# Mutations at the interface of a minibinder and a Myxococcia shikimate kinase

A surface that mixes nonpolar side chains with charges and exposed backbone poses a chemical problem: a binder must cover the greasy parts without leaving polar groups stripped of water and unpaired. Shikimate kinase from Myxococcia presented such a site to a 69-residue minibinder. All structures and binding changes described here came from a structure prediction model's assessment of each variant's interface, and none was measured.

Target sequence: MKIVLIGFMGSGKSTIGAQLAEQLGYTFVDLDSLLLQQNPSFGDIAEIFTKHGEDHFRALERACVRSQREAQQTVISTGGGSIIQPENIEQLRAHGGLLIYLDTSFAIIQQRIGTETSTRPLFMDVDKAKTLYNTRRQLYEDAADITIQTDTSTPQEVCRHILSQLKALT

Starting binder: MSKKNFTKEELEEMEEIRKLFEKVMKRFGPEAQRRFDEVFDDSNNAEEFEENFEKFRRWLKREYPWFFR

Predicted complex (target, then binder):
Amino acid sequence: MKIVLIGFMGSGKSTIGAQLAEQLGYTFVDLDSLLLQQNPSFGDIAEIFTKHGEDHFRALERACVRSQREAQQTVISTGGGSIIQPENIEQLRAHGGLLIYLDTSFAIIQQRIGTETSTRPLFMDVDKAKTLYNTRRQLYEDAADITIQTDTSTPQEVCRHILSQLKALT
Amino acid sequence: MSKKNFTKEELEEMEEIRKLFEKVMKRFGPEAQRRFDEVFDDSNNAEEFEENFEKFRRWLKREYPWFFR
């Protein structure tokens, strides 16, 4: 199967995704890391935004997502904004991609991202950050095949819950 | 009609399965939805439910191998 974790930044997608892949014997792919590997002239995502802007980043993101269309026995951790574009949802769903939304409350997201000060400008203005969170939450819920509540759970507990849901499906 | 015999705990587990499949079933055709609903409607106890649900999952994997690959 292809398992795709979606959710807001700070929801634990990469940590939970890596553990899930290990438990399944699957490949783990972090799309932001893969994007940088495919574009080695950039040191990080922020450099792409600063030098070339968001539209260029979104084009690189679309190409990166497309490269995973036919992935199998793979857990994919997505960037928080990747599901804004319907093309990305279509590519992630292709060939039996199962979309799992890691639903983390705004308070927990804010706490986790707040410890990374100044590197996350979207959370510098609390009102704007909450508006973005609420807008994207609806997009994640609409795209997801499965929603997992994460607020009161460790990454290991979330991973066990996902495995239990996958077992019920198969 | 056969008398249905489920404990409260068994009914709660069945409802969790129904909720789990609610959105996923939209990935499949209307016959899949009909067969899924029949697992609940046609089962009279937990043993029958488990048996019918396993038959449904085997059918689903045969009809939609691209999803379960």

In the starting model, the binder's first helix lay against target Asp145, Ile146 and Leu169. Its third helix met the target's C-terminal residues, and its tail reached target Met1 and Gly96. Each mutant was compared with the parent, meaning the best design up to that point.

## The tail and second helix

The first mutant combined Phe68 to Arg with Arg69 to Lys, and predicted binding was reduced. Phe68 had grazed target Met1, Leu169 and Thr170, while Arg69 made a backbone-to-backbone hydrogen bond with Met1. The mutant could not be placed reliably on the target. A charge beside nonpolar residues may have been unfavorable, but the two mutations were not separated.

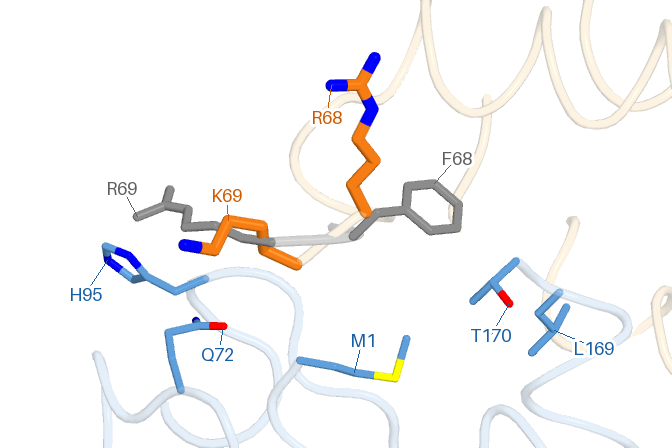
Phe68 to Arg and Arg69 to Lys near target Met1, Gln72, Leu169 and Thr170, with old side chains gray, new ones orange and target residues blue. Dashes in these pictures mark polar contacts in a single prediction; a bond that most other predictions lack is treated as absent in the text.

Asp37 to Ala was predicted to weaken binding. This second-helix residue had no persistent contact with the target, so the contacts explained neither the decline nor the mutant's uncertain placement.

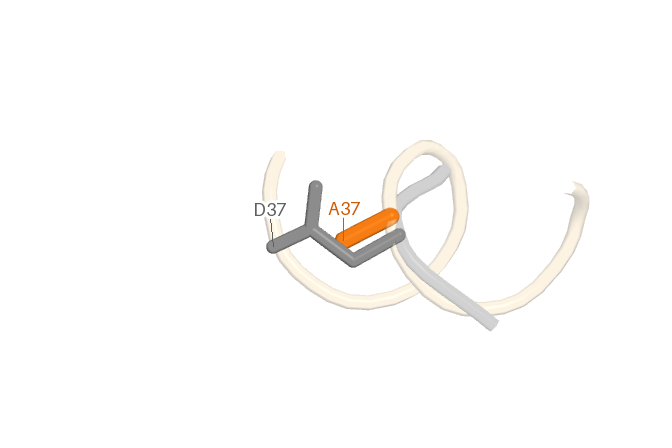
Asp37 to Ala, with no target residue near enough to be drawn.

## The first and third helices

Glu16 to Ser together with Val24 to Leu improved predicted binding. Position 16 stayed clear of the target in both forms. Val24 had touched target Asp145 and Leu169, whereas Leu24 touched Asp145 and Leu98. Nearby, binder Phe21 gained contact with target Ile146, Arg57 with Leu169 and Phe67 with Met1, although Leu20 lost Leu169. The longer leucine plausibly filled the nonpolar patch better, but a contribution from Ser16 could not be excluded. Both mutations were carried forward.

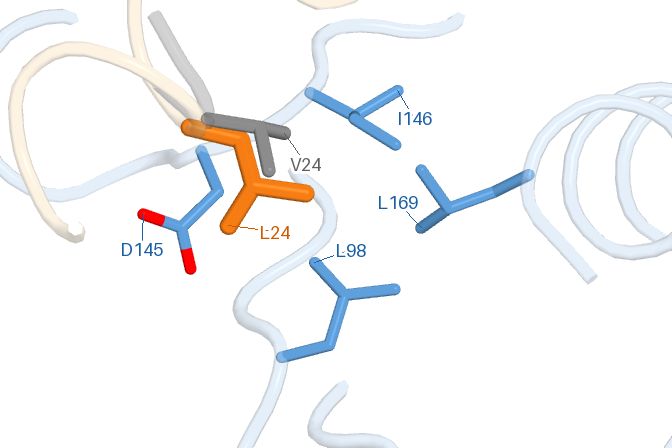
Val24 to Leu among target Leu98, Asp145, Ile146 and Leu169.

Phe53 to Tyr, in the third helix, was predicted to strengthen binding. The phenylalanine had only brushed target Ala168, but the tyrosine hydrogen-bonded to its backbone, and binder Arg57 gained a bond to the backbone of target Lys167. Carbonyls at the end of a helix often lack partners, which probably made the added hydroxyl useful. This mutant became the parent.

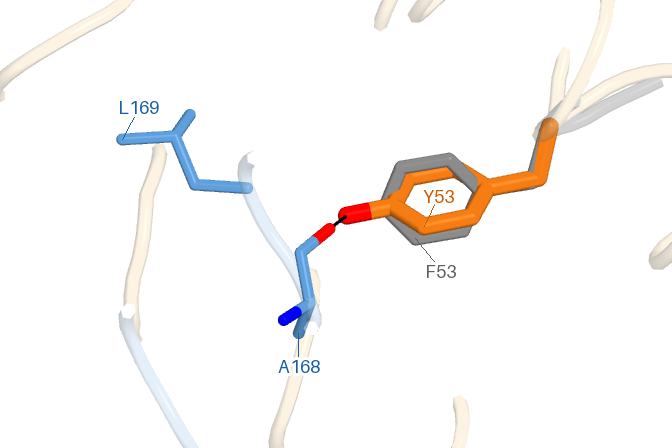
Phe53 to Tyr beside target Ala168 and Leu169.

## The tail near target Met1 and Gly96

Pairing Phe67 to Tyr with Arg69 to Asn sharply reduced predicted binding. Phe67 had rested against target Met1, Gly96 and Leu98, and Arg69 had bonded to the Met1 backbone. No dependable complex emerged for the mutant. A hydroxyl may have been hard to accommodate in that nonpolar setting, though Asn69 could also have been responsible.

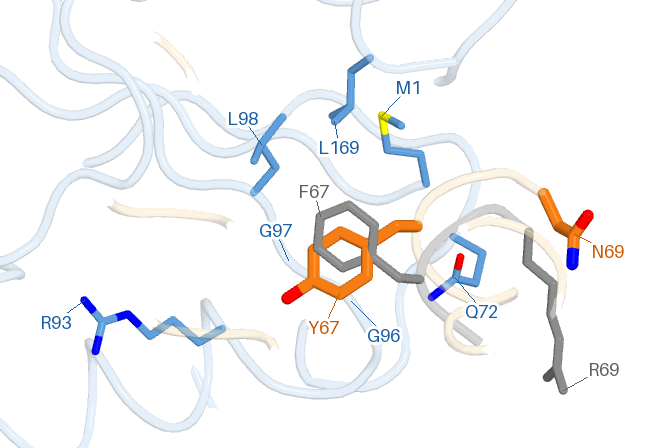
Phe67 to Tyr and Arg69 to Asn near target Met1, Gln72, Gly96 and Leu98.

Phe67 to Lys, made alone, was predicted to weaken binding greatly. A flexible, charged chain replaced the ring that had covered target Met1, Gly96 and Leu98, and the binding mode became uncertain.

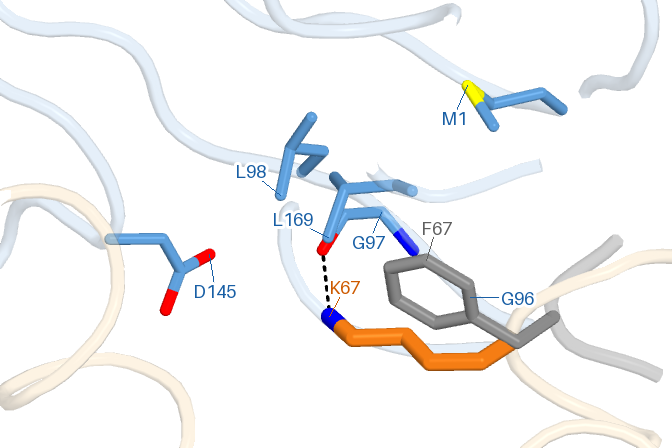
Phe67 to Lys near target Met1, Gly96, Leu98 and Asp145.

With Phe67 to Leu, predicted binding was also much reduced. Leucine preserved the nonpolar character, yet the model again found no convincing arrangement. The three substitutions together suggested that this spot favored a broad, flat, nonpolar ring, a shape suited to lying over a glycine. Phe67 was retained.

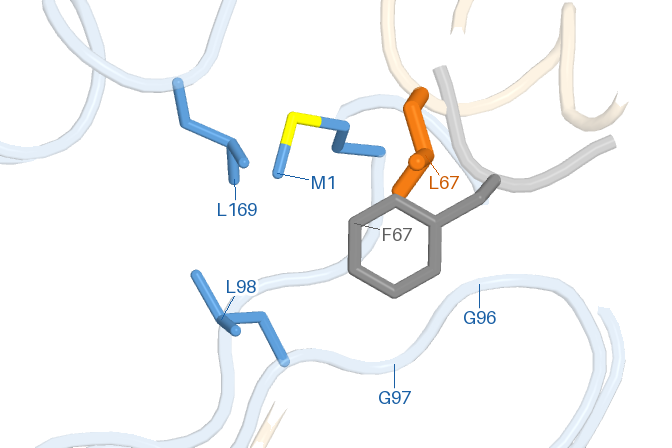
Phe67 to Leu, with the mutant laid onto the parent's pose, near target Met1, Gly96 and Leu98.

## Around the target's C-terminal helix

Phe21 to Leu left predicted binding essentially unchanged. Leu21 kept the contacts with target Ala168 and Leu169 but gave up Ile146, and binder Phe68 lost touch with target Thr170. A smaller nonpolar side chain apparently sufficed here, but with no gain the parent stood.

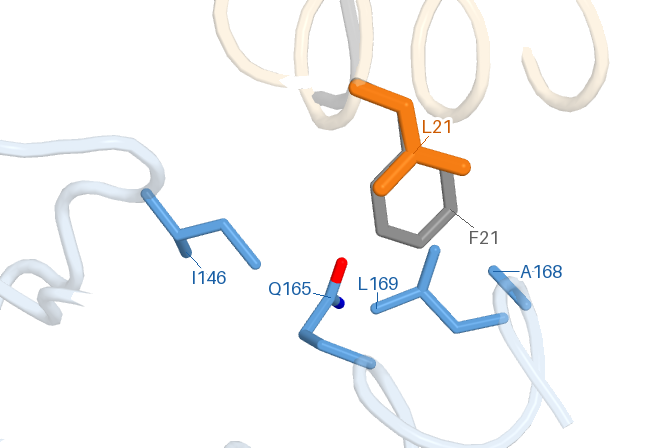
Phe21 to Leu facing target Ile146, Gln165, Ala168 and Leu169.

Leu60 to Phe with Lys61 to Ala was predicted to weaken binding severely. Leu60 had made slight contact with target Leu169, while Lys61 lay against Thr170 and hydrogen-bonded to its backbone. The mutant's position was unresolved. Crowding by the ring, loss of the lysine's bond, or both could have been the cause.

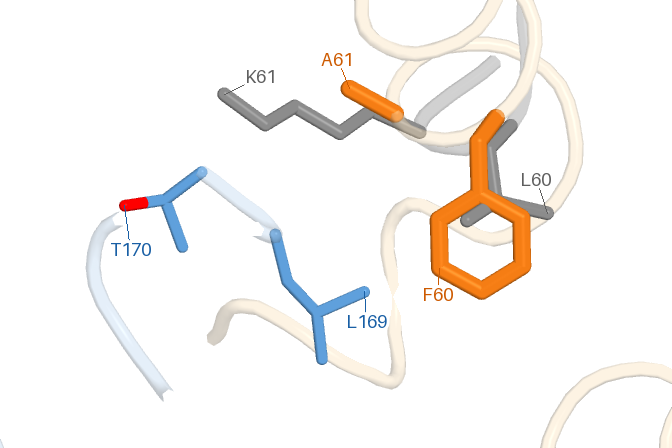
Leu60 to Phe and Lys61 to Ala beside target Leu169 and Thr170.

Lys61 to Gln reduced predicted binding. Glutamine still bonded to the backbone of target Thr170 but no longer rested against that residue. Because Thr170 ended the modelled chain, lysine may have offered both a longer contact surface and a charge complementary to the terminal carboxylate. Lys61 was kept.

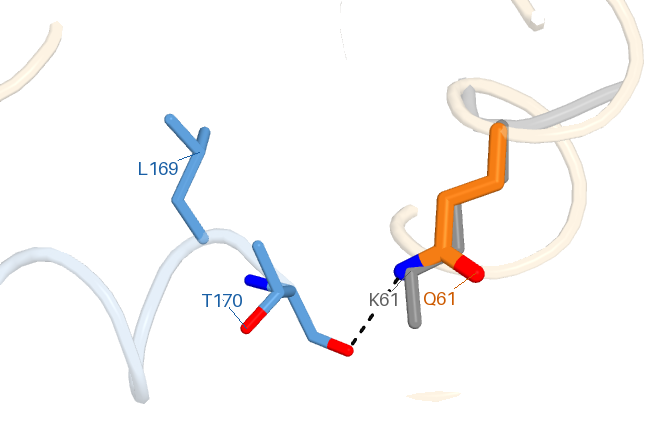
Lys61 to Gln next to target Leu169 and Thr170.

## Charged residues of the helices and their neighbors

Glu13 to Lys, in the first helix, was predicted to strengthen binding. Neither residue made lasting contact with the target. The charge reversal might have acted through long-range electrostatics or within the binder, but the contacts gave no explanation. Lys13 joined the parent.

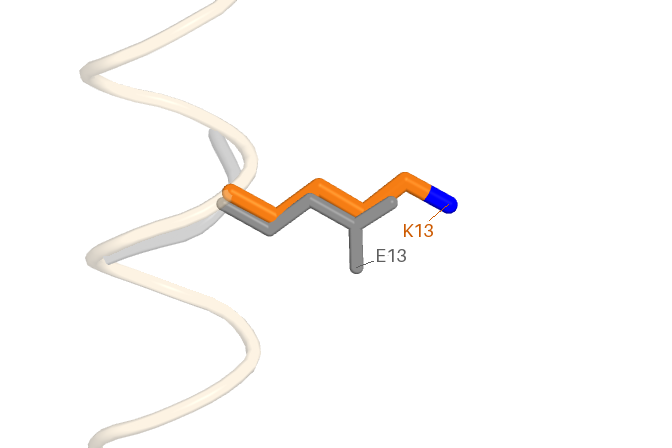
Glu13 to Lys, with no target residue close enough to be shown.

Predicted binding was greatly reduced by Arg27 to Gly combined with Arg57 to Gln. Arg27 had formed a salt bridge with target Asp145 and bonded to the backbones of Arg93 and Gly97, despite lying against the like-charged Arg93. Arg57 had bonded to the backbones of target Lys167 and Ala168 and touched Leu169. The mutant had no well-defined placement. Both hydrogen-bond networks were probably disrupted, and glycine may have loosened the helix, but the effects could not be apportioned.

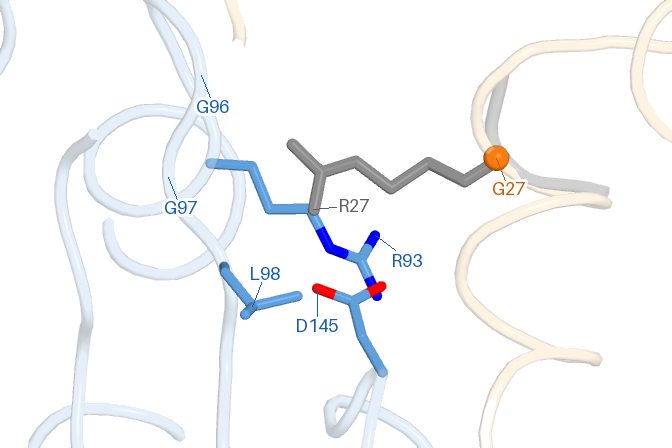
Arg27 to Gly, with the mutant laid onto the parent's pose, near target Arg93, Gly97 and Asp145.

Lys23 to Gln with Leu24 to His was predicted to weaken binding drastically. Lys23 had bonded to the backbones of target Glu141, Asp142 and Ala144, and Leu24 had nestled against Leu98, Asp145 and Leu169. The complex could no longer be modelled with confidence. Removing a charge from beside the carbonyls and putting a polar ring on the nonpolar patch were both plausible causes.

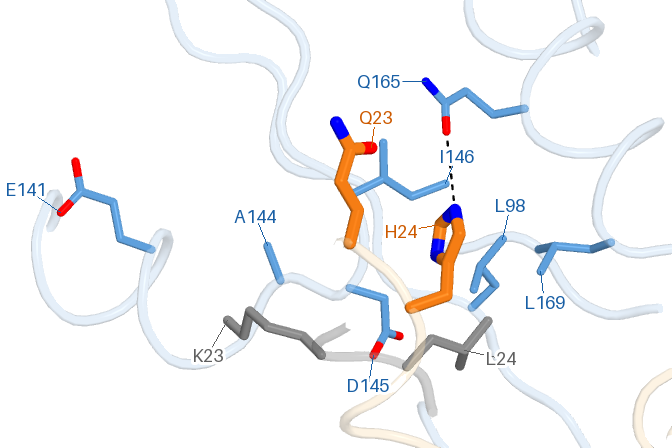
Lys23 to Gln and Leu24 to His near target Leu98, Glu141, Ala144, Asp145 and Leu169.

Arg57 to Tyr, on its own, strongly reduced predicted binding. The binder adopted a different pose, in which Tyr57 touched target Gln111 and bonded to its backbone. A lone hydroxyl presumably could not replace a guanidinium group bridging the backbones of target Lys167 and Ala168. The parent kept Arg57.

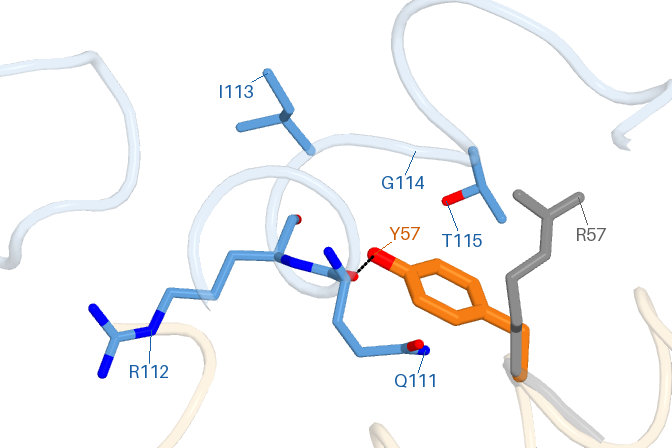
Arg57 to Tyr, with the parent laid onto the new pose, near target Gln111, Arg112 and Ile113.

## The ends of the binder

Lys3 to Leu together with Arg69 to Gln improved predicted binding. Position 3 remained away from the target. Gln69 preserved the backbone bond to target Met1 and added a hydrogen bond to Gln72, while binder Lys23 lost its bond to target Ala144. The new bond offered a likely explanation, although Gln69 was never tested alone. Both mutations were adopted.

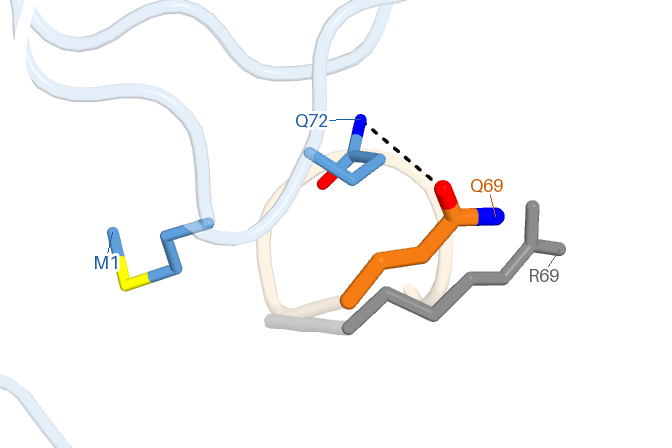
Arg69 to Gln beside target Met1 and Gln72.

Phe68 to Met was predicted to weaken binding markedly. Phe68 had contacted target Leu169, and methionine reached Met1 and Thr170 as well. Binder Lys23 gained a bond to target Thr147, and Phe67 gained contact with Leu169. However, binder Arg57 traded its backbone bonds with target Lys167 and Ala168 for one with Thr170, and Lys61 no longer lay against Thr170. The rigid ring may have helped hold this region in register, a role that extra contacts did not replace. The parent was retained.

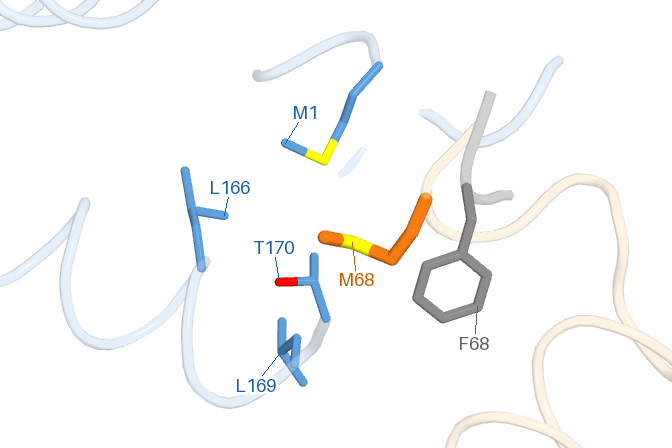
Phe68 to Met among target Met1, Leu166, Leu169 and Thr170.

## What the target wants from a binder

The best design carried Lys3 to Leu, Glu13 to Lys, Glu16 to Ser, Val24 to Leu, Phe53 to Tyr and Arg69 to Gln. Its interface was modelled with confidence, and predicted binding was greatly improved over the start.

Final binder: MSLKNFTKEELEKMESIRKLFEKLMKRFGPEAQRRFDEVFDDSNNAEEFEENYEKFRRWLKREYPWFFQ

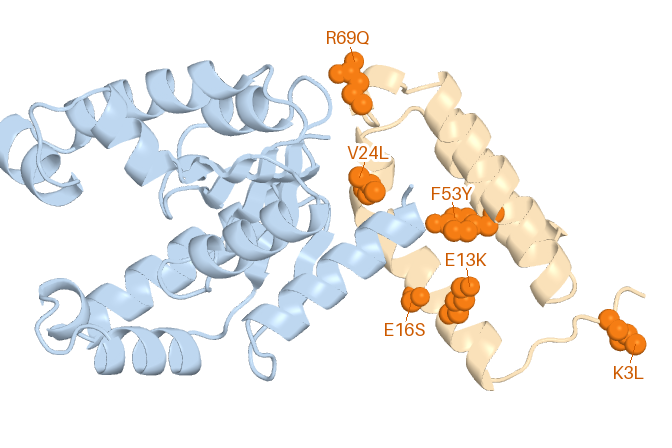
The final complex, with the target pale blue, the binder pale orange and side chains that differ from the start as orange spheres.

The predictions favored a nonpolar center around target Leu169, supplied by binder Leu20, Leu24 and either Phe or Leu at position 21. In the tail they favored phenylalanine both at position 67, over target Gly96, and at position 68, beside Leu169.

Around that center, they favored hydrogen-bond donors directed at target backbone: binder Tyr53 to Ala168, Arg57 to Lys167 and Ala168, and Lys61 to Thr170. Binder Lys23 bonding to target Glu141, Arg27 pairing with Asp145 and Gln69 reaching Gln72 completed the rim, though these positions were changed only in double mutants. Lys13 was also favored, without any direct contact.

The predictions argued against replacing either tail phenylalanine, even with a nonpolar chain, against neutral substitutes for Arg57 or Lys61 and, less certainly, against a polar residue at position 24. They also disfavored alanine in place of Asp37, so distance from the interface did not make a position safe to change.